A binder at this site had to cover a largely helical surface where alanines and aromatic rings lie among glutamates, histidines and arginines. Burying the nonpolar parts is generally favorable, but polar groups stripped of water need new partners. The target was a plasmid stabilization protein from Verrucomicrobiae, possibly a single domain of it, and the binder was an antibody Fv.

Target sequence: MTYEFHPAAEQEYADAAHWYEDQVEGLGGRFAAAIGQAVMSILKEPGRFQHLGDGLRVFRLNRWPYKLYYGYDQGGSHIRIVCVMHQKRQPEYWMERLRR

Starting Fv: VH: EVQLVESGGGLVQPGGSLRLSCAASGFSVGFYSVHWVRQAPGKGLEWVASILASYDLKSYADSVKGRFTISADTSKNTAYLQMNSLRAEDTAVYYCARIDGAYLDYWGQGTLVTVSS VL: DIQMTQSPSSLSASVGDRVTITCRASQSIGNYLAWYQQKPGKAPKLLIYSASSRASGVPSRFSGSRSGTDFTLTISSLQPEDFATYYCQQGDSYPFTFGQGTKVEIK

The two are predicted to dock like this:
């Protein structure tokens, strides 16, 4: 099982972690660890989390107000993380990252 | 002010090694991806590798996988490209650049690597 | 890998001309396309990001547009300082890939 981040999703991840680090020293690192654990969970069981149609799925972080949206075709071998999104935002701005 | 400065280029024999450095200022290499892009003499641009250091996210072009290793030292705010098993086709000016979103918004001036007998 | 097919490979034009350069992506990349200007002996400079947004300090004569997987850079009134090679780049997935470049020569 392999994975990648969309380049824009990488930057969303970095921006969120940087913002938390600016609030409290060490908090950005804790956020990054939570994202890392989420990716590990997705790689272990990519078909487990809520399916939103067309291969799009969502993982909700338990203790952070963030979601990971990812593309996964059932039975496939590759995961594409398309958004690291604050739960209050709307998905329209990143939908093209999945588009075929 | 965002700046990137490459160093470590030079002349090397095929099969040899070089380590390039990209010293950054005005931003943290821990929180912005640093990318290497190369340009062979008279040719176009070729993306080589990237690192988002605080999260250990690395990517490589197929042409360099297994031979090149990208790394960073956040305490020195510097990214590195370790180039091993160099070939004549690796001859190029090597640029480092910072990403913003999906776009390379600041570039260094480049360092020349020449792989020749 | 996503291939970026850029055309033309070179062109000559007069000061004041409207110049158009195109890129086609081999698959959908959304708006994740950038245009760069490179002058001889210099690093590339970002001109356009997100298909149509001008980078800071870029003159308004430069514009970008998208139709599906076809992308266009337009220079509405060519100036002597616009002599350069122009590259498109997709930012939708790694590896980042560039068009082969368009050399613009001023008559």
């Amino acid at each position: 099982m392999t994975y990648e981040f969309h380049p824009a999703a990488e930057q969303e991840y970095a921006d969120a972690a940087h913002w938390y680090e600016d609030q409290v020293e060490g908090l950005g690192g804790r956020f990054a660890a939570a994202i890392g654990q989420a990716v590990m969970s997705i790689l272990k069981e990519p078909g487990r989390f809520q399916h939103l149609g067309d291969g799009l799925r969502v993982f909700r972080l338990n203790r952070w107000p963030y979601k990971l949206y990812y593309g996964y075709d059932q039975g496939g071998s590759h995961i594409r993380i398309v958004c690291v999104m604050h739960q209050k935002r709307q998905p329209e701005y990143w939908m093209e990252r999945l588009r075929r | 002010e965002v700046q990137l400065v490459e160093s470590g280029g030079g002349l090397v024999q095929p099969g040899g090694s070089l380590r390039l450095s990209c010293a950054a200022s005005g931003f943290s290499v821990g929180f912005y991806s640093v990318h290497w892009v190369r340009q062979a003499p008279g040719k176009g641009l070729e993306w080589v590798a990237s690192i988002l250091a605080s999260y250990d996210l690395k990517s490589y072009a197929d042409s360099v996988k297994g031979r090149f290793t990208i790394s960073a030292d956040t305490s020195k705010n510097t990214a590195y490209l370790q180039m091993n098993s160099l070939r004549a086709e690796d001859t190029a000016v090597y640029y480092c650049a910072r990403i913003d979103g999906a776009y390379l918004d600041y570039w260094g001036q480049g360092t020349l690597v020449t792989v020749s007998s | 890998d996503i291939q970026m097919t850029q055309s033309p490979s070179s062109l000559s034009a007069s000061v004041g001309d409207r110049v158009t350069i195109t890129c086609r992506a081999s698959q959908s990349i959304g708006n994740y396309l950038a245009w760069y200007q490179q002058k001889p002996g210099k690093a590339p400079k970002l001109l356009i990001y997100s298909a149509s947004s001008r980078a800071s300090g870029v003159p308004s004569r430069f514009s970008g547009s998208r139709s599906g997987t076809d992308f266009t850079l337009t220079i509405s009134s060519l100036q002597p300082e616009d002599f350069a090679t122009y590259y498109c780049q997709q930012g939708d997935s790694y590896p980042f890939t560039f068009g082969q470049g368009t050399k613009v020569e001023i008559k």

All structures and effects on binding here were computational calls, based on how a modelled interface was judged, and none was measured. H: and L: mark the binder's heavy and light chains, numbered sequentially along each, and unprefixed residues belong to the target. Each design was made from and compared with the template, the best design up to that point.

At the start, the heavy chain lay along the helix carrying Glu10, Tyr13, Ala14 and His18. The light chain covered His6 and Pro7 and reached Arg80, Glu96 and Arg97.

The first design changed H:Leu52 to Asn in CDR-H2, where the leucine packed against Ala14. Predicted affinity decreased, and the starting Fv remained the template. The model could not place the variant reliably. Asparagine is close to leucine in size, so the likely problem was a polar amide facing a methyl group that offered no hydrogen bond.

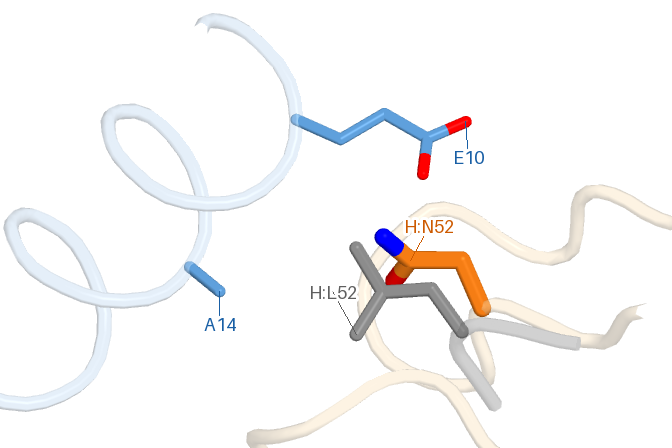
H:Leu52 to Asn near Glu10 and Ala14, overlaid on the template's pose, with the old side chain gray, the new one orange and target residues blue. Throughout, dashed lines are the polar contacts of just the one model drawn; the text follows the consensus of the predictions, so the two can differ.

In CDR-H3, the mutation H:Gly101 to Asn added a side chain where the glycine had only grazed Pro7, Ala8 and Gln11. Predicted affinity increased, and this design became the template. The asparagine merely brushed Gln11, while L:Ser93 gained a hydrogen bond to Arg99. Local contacts did not explain the gain, which may have come from a small shift in the loop or the docking.

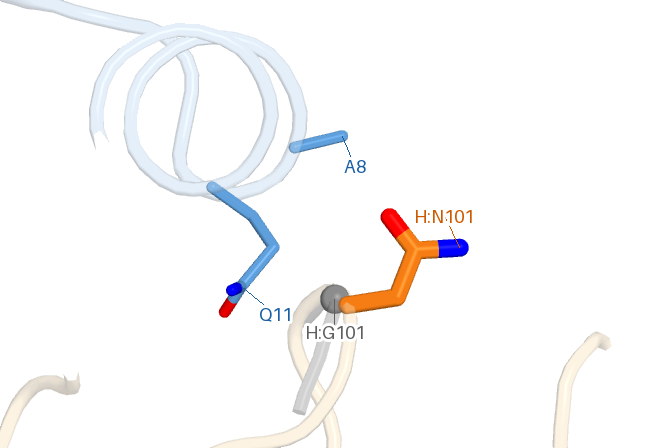
H:Gly101 to Asn, shown with Ala8 and Gln11.

L:Asp92 to Met removed a charge from CDR-L3. The aspartate had formed salt bridges with Arg80 and Arg99, a side-chain hydrogen bond to His6, and backbone hydrogen bonds to His6 and Arg80. Predicted affinity held about level, so the template stood. Methionine kept the backbone bond to Arg80 and packed against Arg97 and Arg99, and the backbone of H:Phe31 gained a bond to Gln11. These contacts may have offset the lost charge pairing.

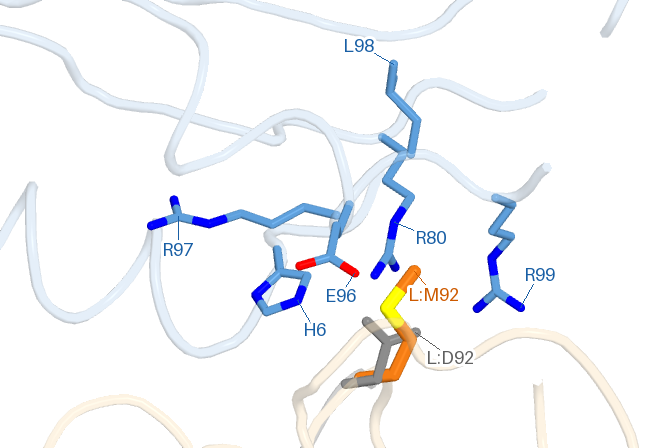
L:Asp92 to Met among His6, Arg80, Glu96, Arg97, Leu98 and Arg99.

L:Asn31 to His altered a CDR-L1 residue that made only slight contact with Glu96 in the template. There was no real change in predicted affinity, and the mutation was not kept. Histidine hydrogen-bonded to Glu96 through both backbone and side chain, but bonds at the edge of an interface probably do little more than replace those to water.

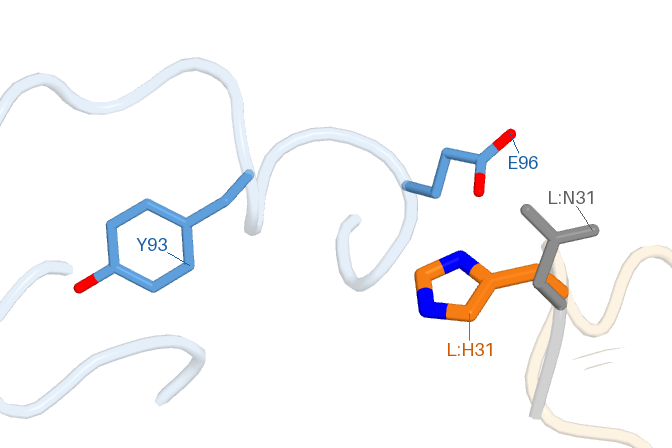
L:Asn31 to His beside Tyr93 and Glu96.

H:Tyr55 to Lys replaced a CDR-H2 ring that lay across Tyr13, Ala14, Ala17 and Ala32. The design was set aside after predicted affinity decreased. No dependable binding geometry emerged. A flexible, charged chain was presumably a poor substitute for a flat ring on this mostly nonpolar patch.

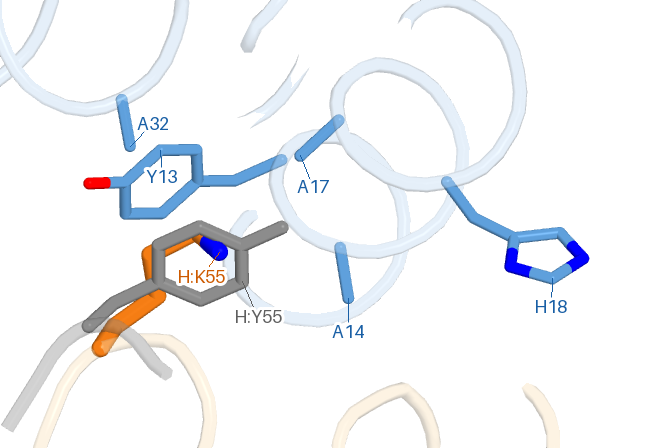
H:Tyr55 to Lys with Tyr13, Ala14, Ala17, His18 and Ala32.

L:Asp92 to Leu revisited the aspartate that bonded to His6, Arg80 and Arg99. Predicted affinity decreased sharply, leaving the template as it was. The complex could not be modelled with confidence. Since methionine had been tolerated, lost charge alone was an unlikely cause. Branched leucine may have been unable to thread between the arginines as methionine could, while also lacking aspartate's polar bonds.

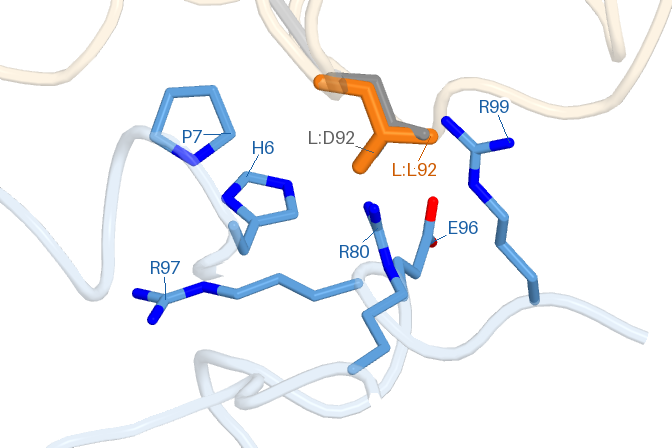
L:Asp92 to Leu, overlaid on the template's pose, with His6, Pro7, Arg80, Glu96, Arg97 and Arg99.

The mutation L:Gly30 to Ser fell in CDR-L1, at a glycine just within reach of Glu96. Predicted affinity decreased, and the glycine was retained. Yet the serine packed against Glu96 and hydrogen-bonded to it, and H:Leu57 gained contact with Phe5. The contacts gave no reason for the loss, though the loop may have needed a backbone conformation that favors glycine.

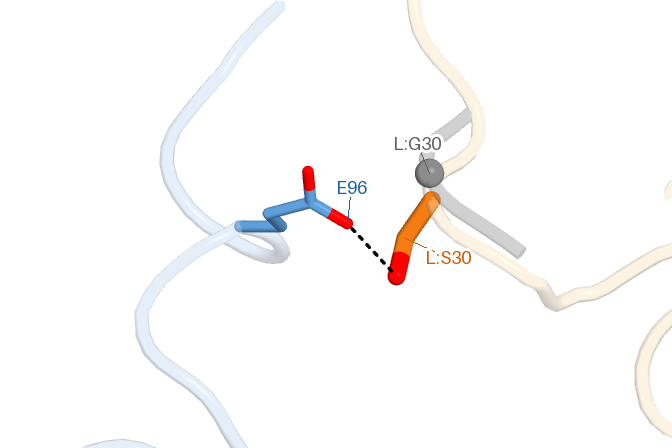
L:Gly30 to Ser next to Glu96.

L:Phe96 to Tyr added a hydroxyl to the CDR-L3 ring that rested on Pro7. A large decrease in predicted affinity ruled the design out. Its placement on the target was uncertain. This position usually lies close to where the heavy and light chains meet, and the hydroxyl may have found neither room nor a partner there.

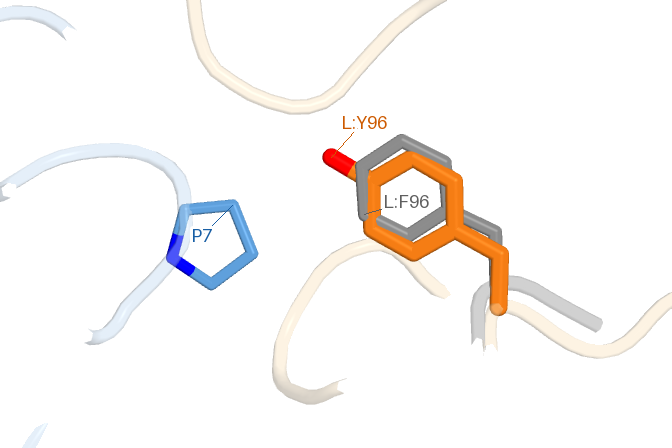
L:Phe96 to Tyr beside Pro7.

H:Tyr55 to Phe took the hydroxyl off the ring covering Tyr13, Ala14, Ala17 and Ala32. Predicted affinity increased greatly, making this the new template. The ring now sat among Phe5, Tyr13, Ile35 and Gly36, probably because it could enter that hydrophobic hollow without burying a polar group.

The rest of the heavy chain shifted too. H:Phe31 gained Ala17 and Gly28, and H:Tyr32 gained Ala14, while H:Leu52 left Ala14 and H:Leu57 left Glu10 and Tyr13. The benefit may therefore have come from the whole reseating.

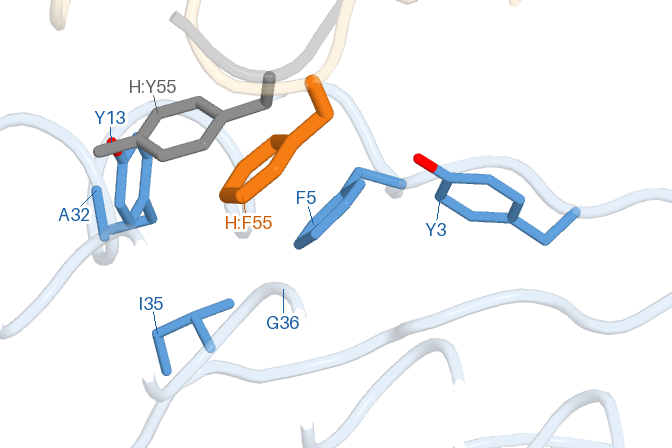
H:Tyr55 to Phe, with the old binder overlaid on the new pose, among Tyr3, Phe5, Tyr13, Ala32, Ile35 and Gly36.

H:Tyr32 to Val shortened a CDR-H1 residue that now packed on Ala14 and His18 and hydrogen-bonded to Asp15. Predicted affinity decreased, so the tyrosine stayed. Valine scarcely reached Ala14 and His18, and the salt bridge from framework residue L:Arg66 to Glu96 also disappeared. The side chain seemed too short to cover the helix, and it had no donor for Asp15.

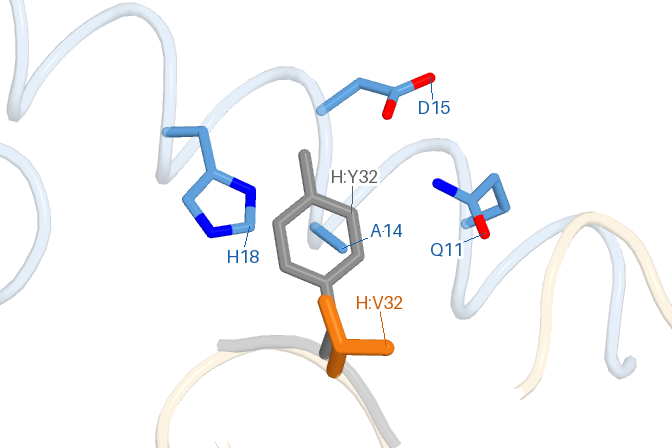
H:Tyr32 to Val facing Gln11, Ala14, Asp15 and His18.

H:Phe55 to Trp enlarged the ring seated against Phe5, Tyr13, Ile35 and Gly36. The result was a steep decrease in predicted affinity, and phenylalanine was kept. Tryptophan touched the same residues, but H:Tyr32 lost its bond to Asp15 and H:Ser54 lost its packing on Tyr13. The larger ring probably propped its neighbors away from the helix.

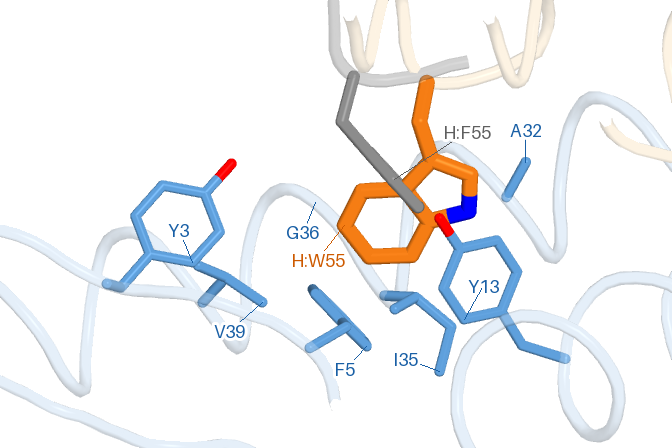
H:Phe55 to Trp with Tyr3, Phe5, Tyr13, Ala32, Ile35, Gly36 and Val39.

H:Ser33 to Thr added a methyl group to a CDR-H1 residue hydrogen-bonded to Glu10. Predicted affinity increased, and the mutation joined the template. The bond to Glu10 survived, H:Phe31 gained packing on Gly29, and H:Asp100 packed on Gln11. Hydrogen bonds from the H:Asn101 backbone to Gln11 and from L:Ser93 to Arg99 were lost. The small branch plausibly steadied the hydroxyl and tightened the nearby fit.

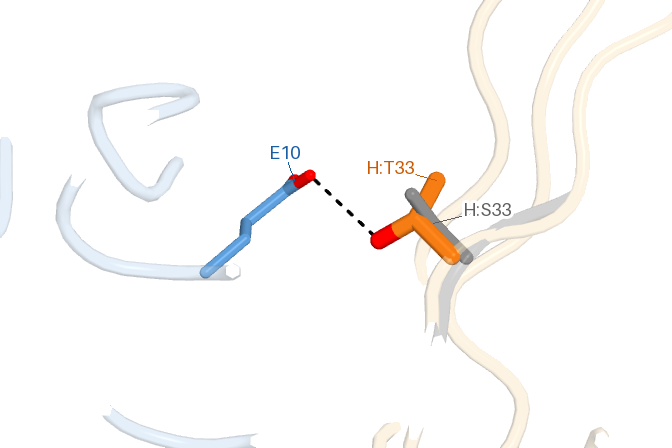
H:Ser33 to Thr beside Glu10.

In CDR-L3, L:Tyr94 to Trp replaced a ring that packed on Pro7 and Glu10 and hydrogen-bonded to the latter. Predicted affinity decreased markedly, and the design was dropped. Tryptophan kept the packing but bonded to the backbone of Phe5 instead, and H:Ser54 lost its packing on Tyr13. Covering the Glu10 carboxylate while withdrawing one of its donors was probably costly.

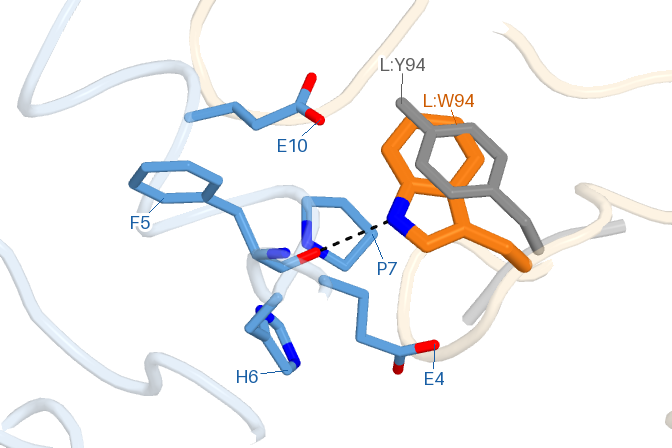
L:Tyr94 to Trp with Glu4, Phe5, His6, Pro7 and Glu10.

H:Tyr32 to Ile put a branched aliphatic chain where the ring lay on Ala14, Asp15 and His18 and bonded to Asp15. The template stayed, as predicted affinity decreased by a wide margin. Isoleucine only skimmed Gln11. H:Leu52 and H:Phe55 moved onto Ala14, with H:Phe55 also reaching Ala17, while H:Phe31 left Gly28 and Gly29 and H:Leu52 left Tyr13. This partial return to the starting contacts suggested that the tyrosine helped hold the reseated pose.

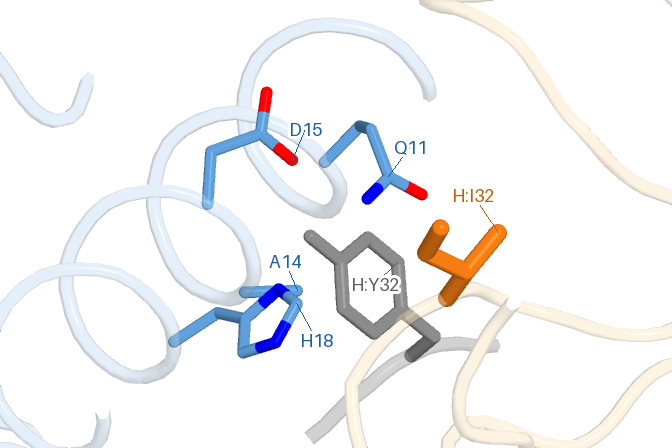
H:Tyr32 to Ile facing Gln11, Ala14, Asp15 and His18.

L:Ser93 to Gln lengthened a CDR-L3 residue in light contact with Pro7 and Arg80. Predicted affinity was essentially unchanged, and the serine remained. Glutamine also came near Arg100 but formed nothing firm, as might be expected of a side chain left mostly in water.

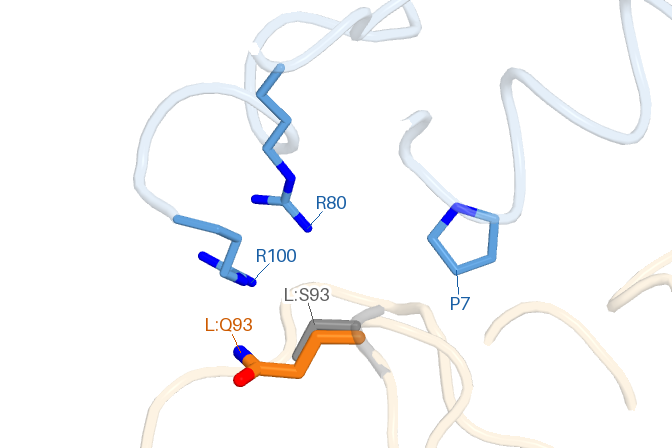
L:Ser93 to Gln near Pro7, Arg80 and Arg100.

H:Ser54 to Gly removed a CDR-H2 side chain that packed on Tyr13 and hydrogen-bonded to it. Predicted affinity stayed much the same, and so did the template. Glycine made no lasting contact, but H:Phe31 picked up Ala14, H:Leu52 picked up Phe5, and the H:Phe55 backbone bonded to Tyr3. The neighbors apparently made up for the loss.

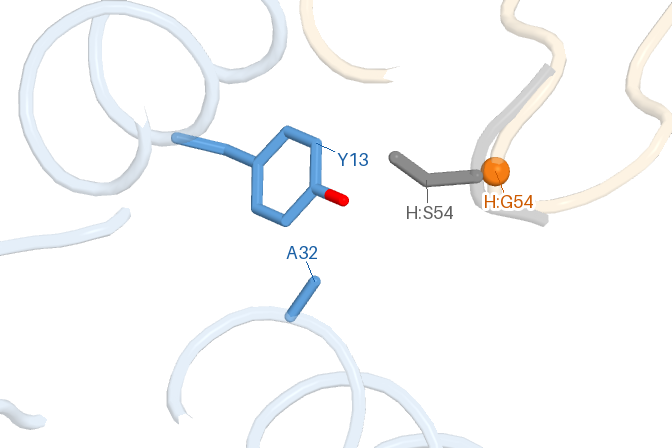
H:Ser54 to Gly with Tyr13 and Ala32.

H:Thr33 to Tyr exchanged the short hydroxyl-bearing residue bonded to Glu10 for a long one. Predicted affinity decreased heavily, and threonine was retained. The model settled on no convincing complex. Serine and threonine had both fitted, so the ring probably crowded the interface and carried its hydroxyl past Glu10.

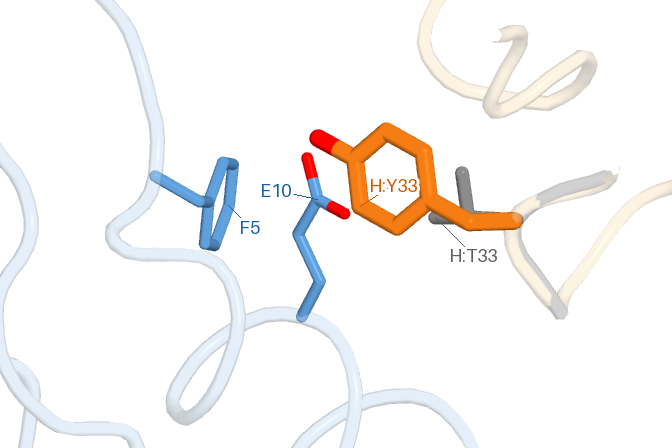
H:Thr33 to Tyr, overlaid on the template's pose, with Phe5 and Glu10.

H:Tyr32 to Trp offered a larger ring in place of the tyrosine that covered Ala14, Asp15 and His18 and bonded to Asp15. With predicted affinity decreasing, it was not carried forward. Tryptophan still packed on Ala14 and His18 but missed Asp15, and H:Asp100 lost its packing on Gln11. Together with valine and isoleucine, this suggested that the position needed both a ring and a donor able to reach Asp15.

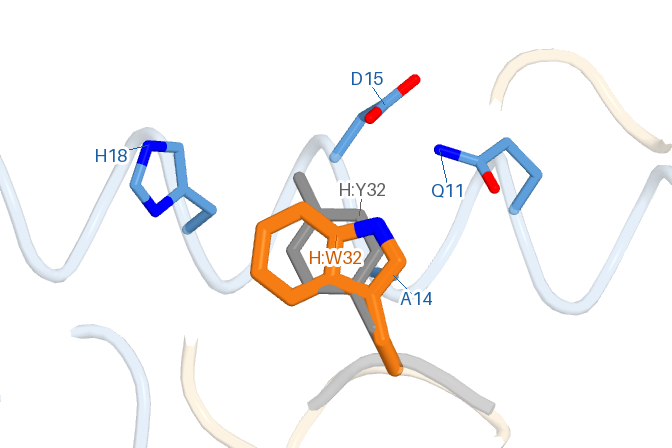
H:Tyr32 to Trp facing Gln11, Ala14, Asp15 and His18.

The best design carried H:Gly101 to Asn, H:Tyr55 to Phe and H:Ser33 to Thr. Its predicted affinity was far above that of the starting Fv, and its interface was modelled with confidence.

Final Fv: VH: EVQLVESGGGLVQPGGSLRLSCAASGFSVGFYTVHWVRQAPGKGLEWVASILASFDLKSYADSVKGRFTISADTSKNTAYLQMNSLRAEDTAVYYCARIDNAYLDYWGQGTLVTVSS VL: DIQMTQSPSSLSASVGDRVTITCRASQSIGNYLAWYQQKPGKAPKLLIYSASSRASGVPSRFSGSRSGTDFTLTISSLQPEDFATYYCQQGDSYPFTFGQGTKVEIK

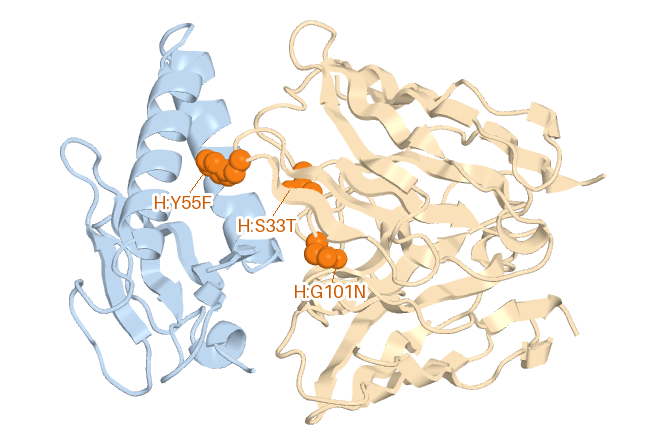
The whole final complex, with the target pale blue, the binder pale orange and side chains that differ from the start as orange spheres.

The predictions favored a closely fitted nonpolar core: phenylalanine at H:55 against Phe5, Tyr13, Ile35 and Gly36, leucine at H:52, and phenylalanine at L:96 on Pro7. Around it they favored hydroxyls of the proper reach, with tyrosine at H:32 for Asp15, and threonine at H:33 and tyrosine at L:94 for Glu10. Asparagine was preferred to glycine at H:101, for unclear reasons. H:Phe31 and L:Tyr32 also packed broadly but were never varied.

L:31, L:93 and H:54 each tolerated a substitution, and L:92 accepted aspartate or methionine but not leucine. Extra hydrogen bonds to Glu96 brought no predicted benefit, and L:30 did better as glycine. Above all, the predictions argued against polar groups in the nonpolar core, branched aliphatic residues at H:32, and larger rings where a side chain already fitted.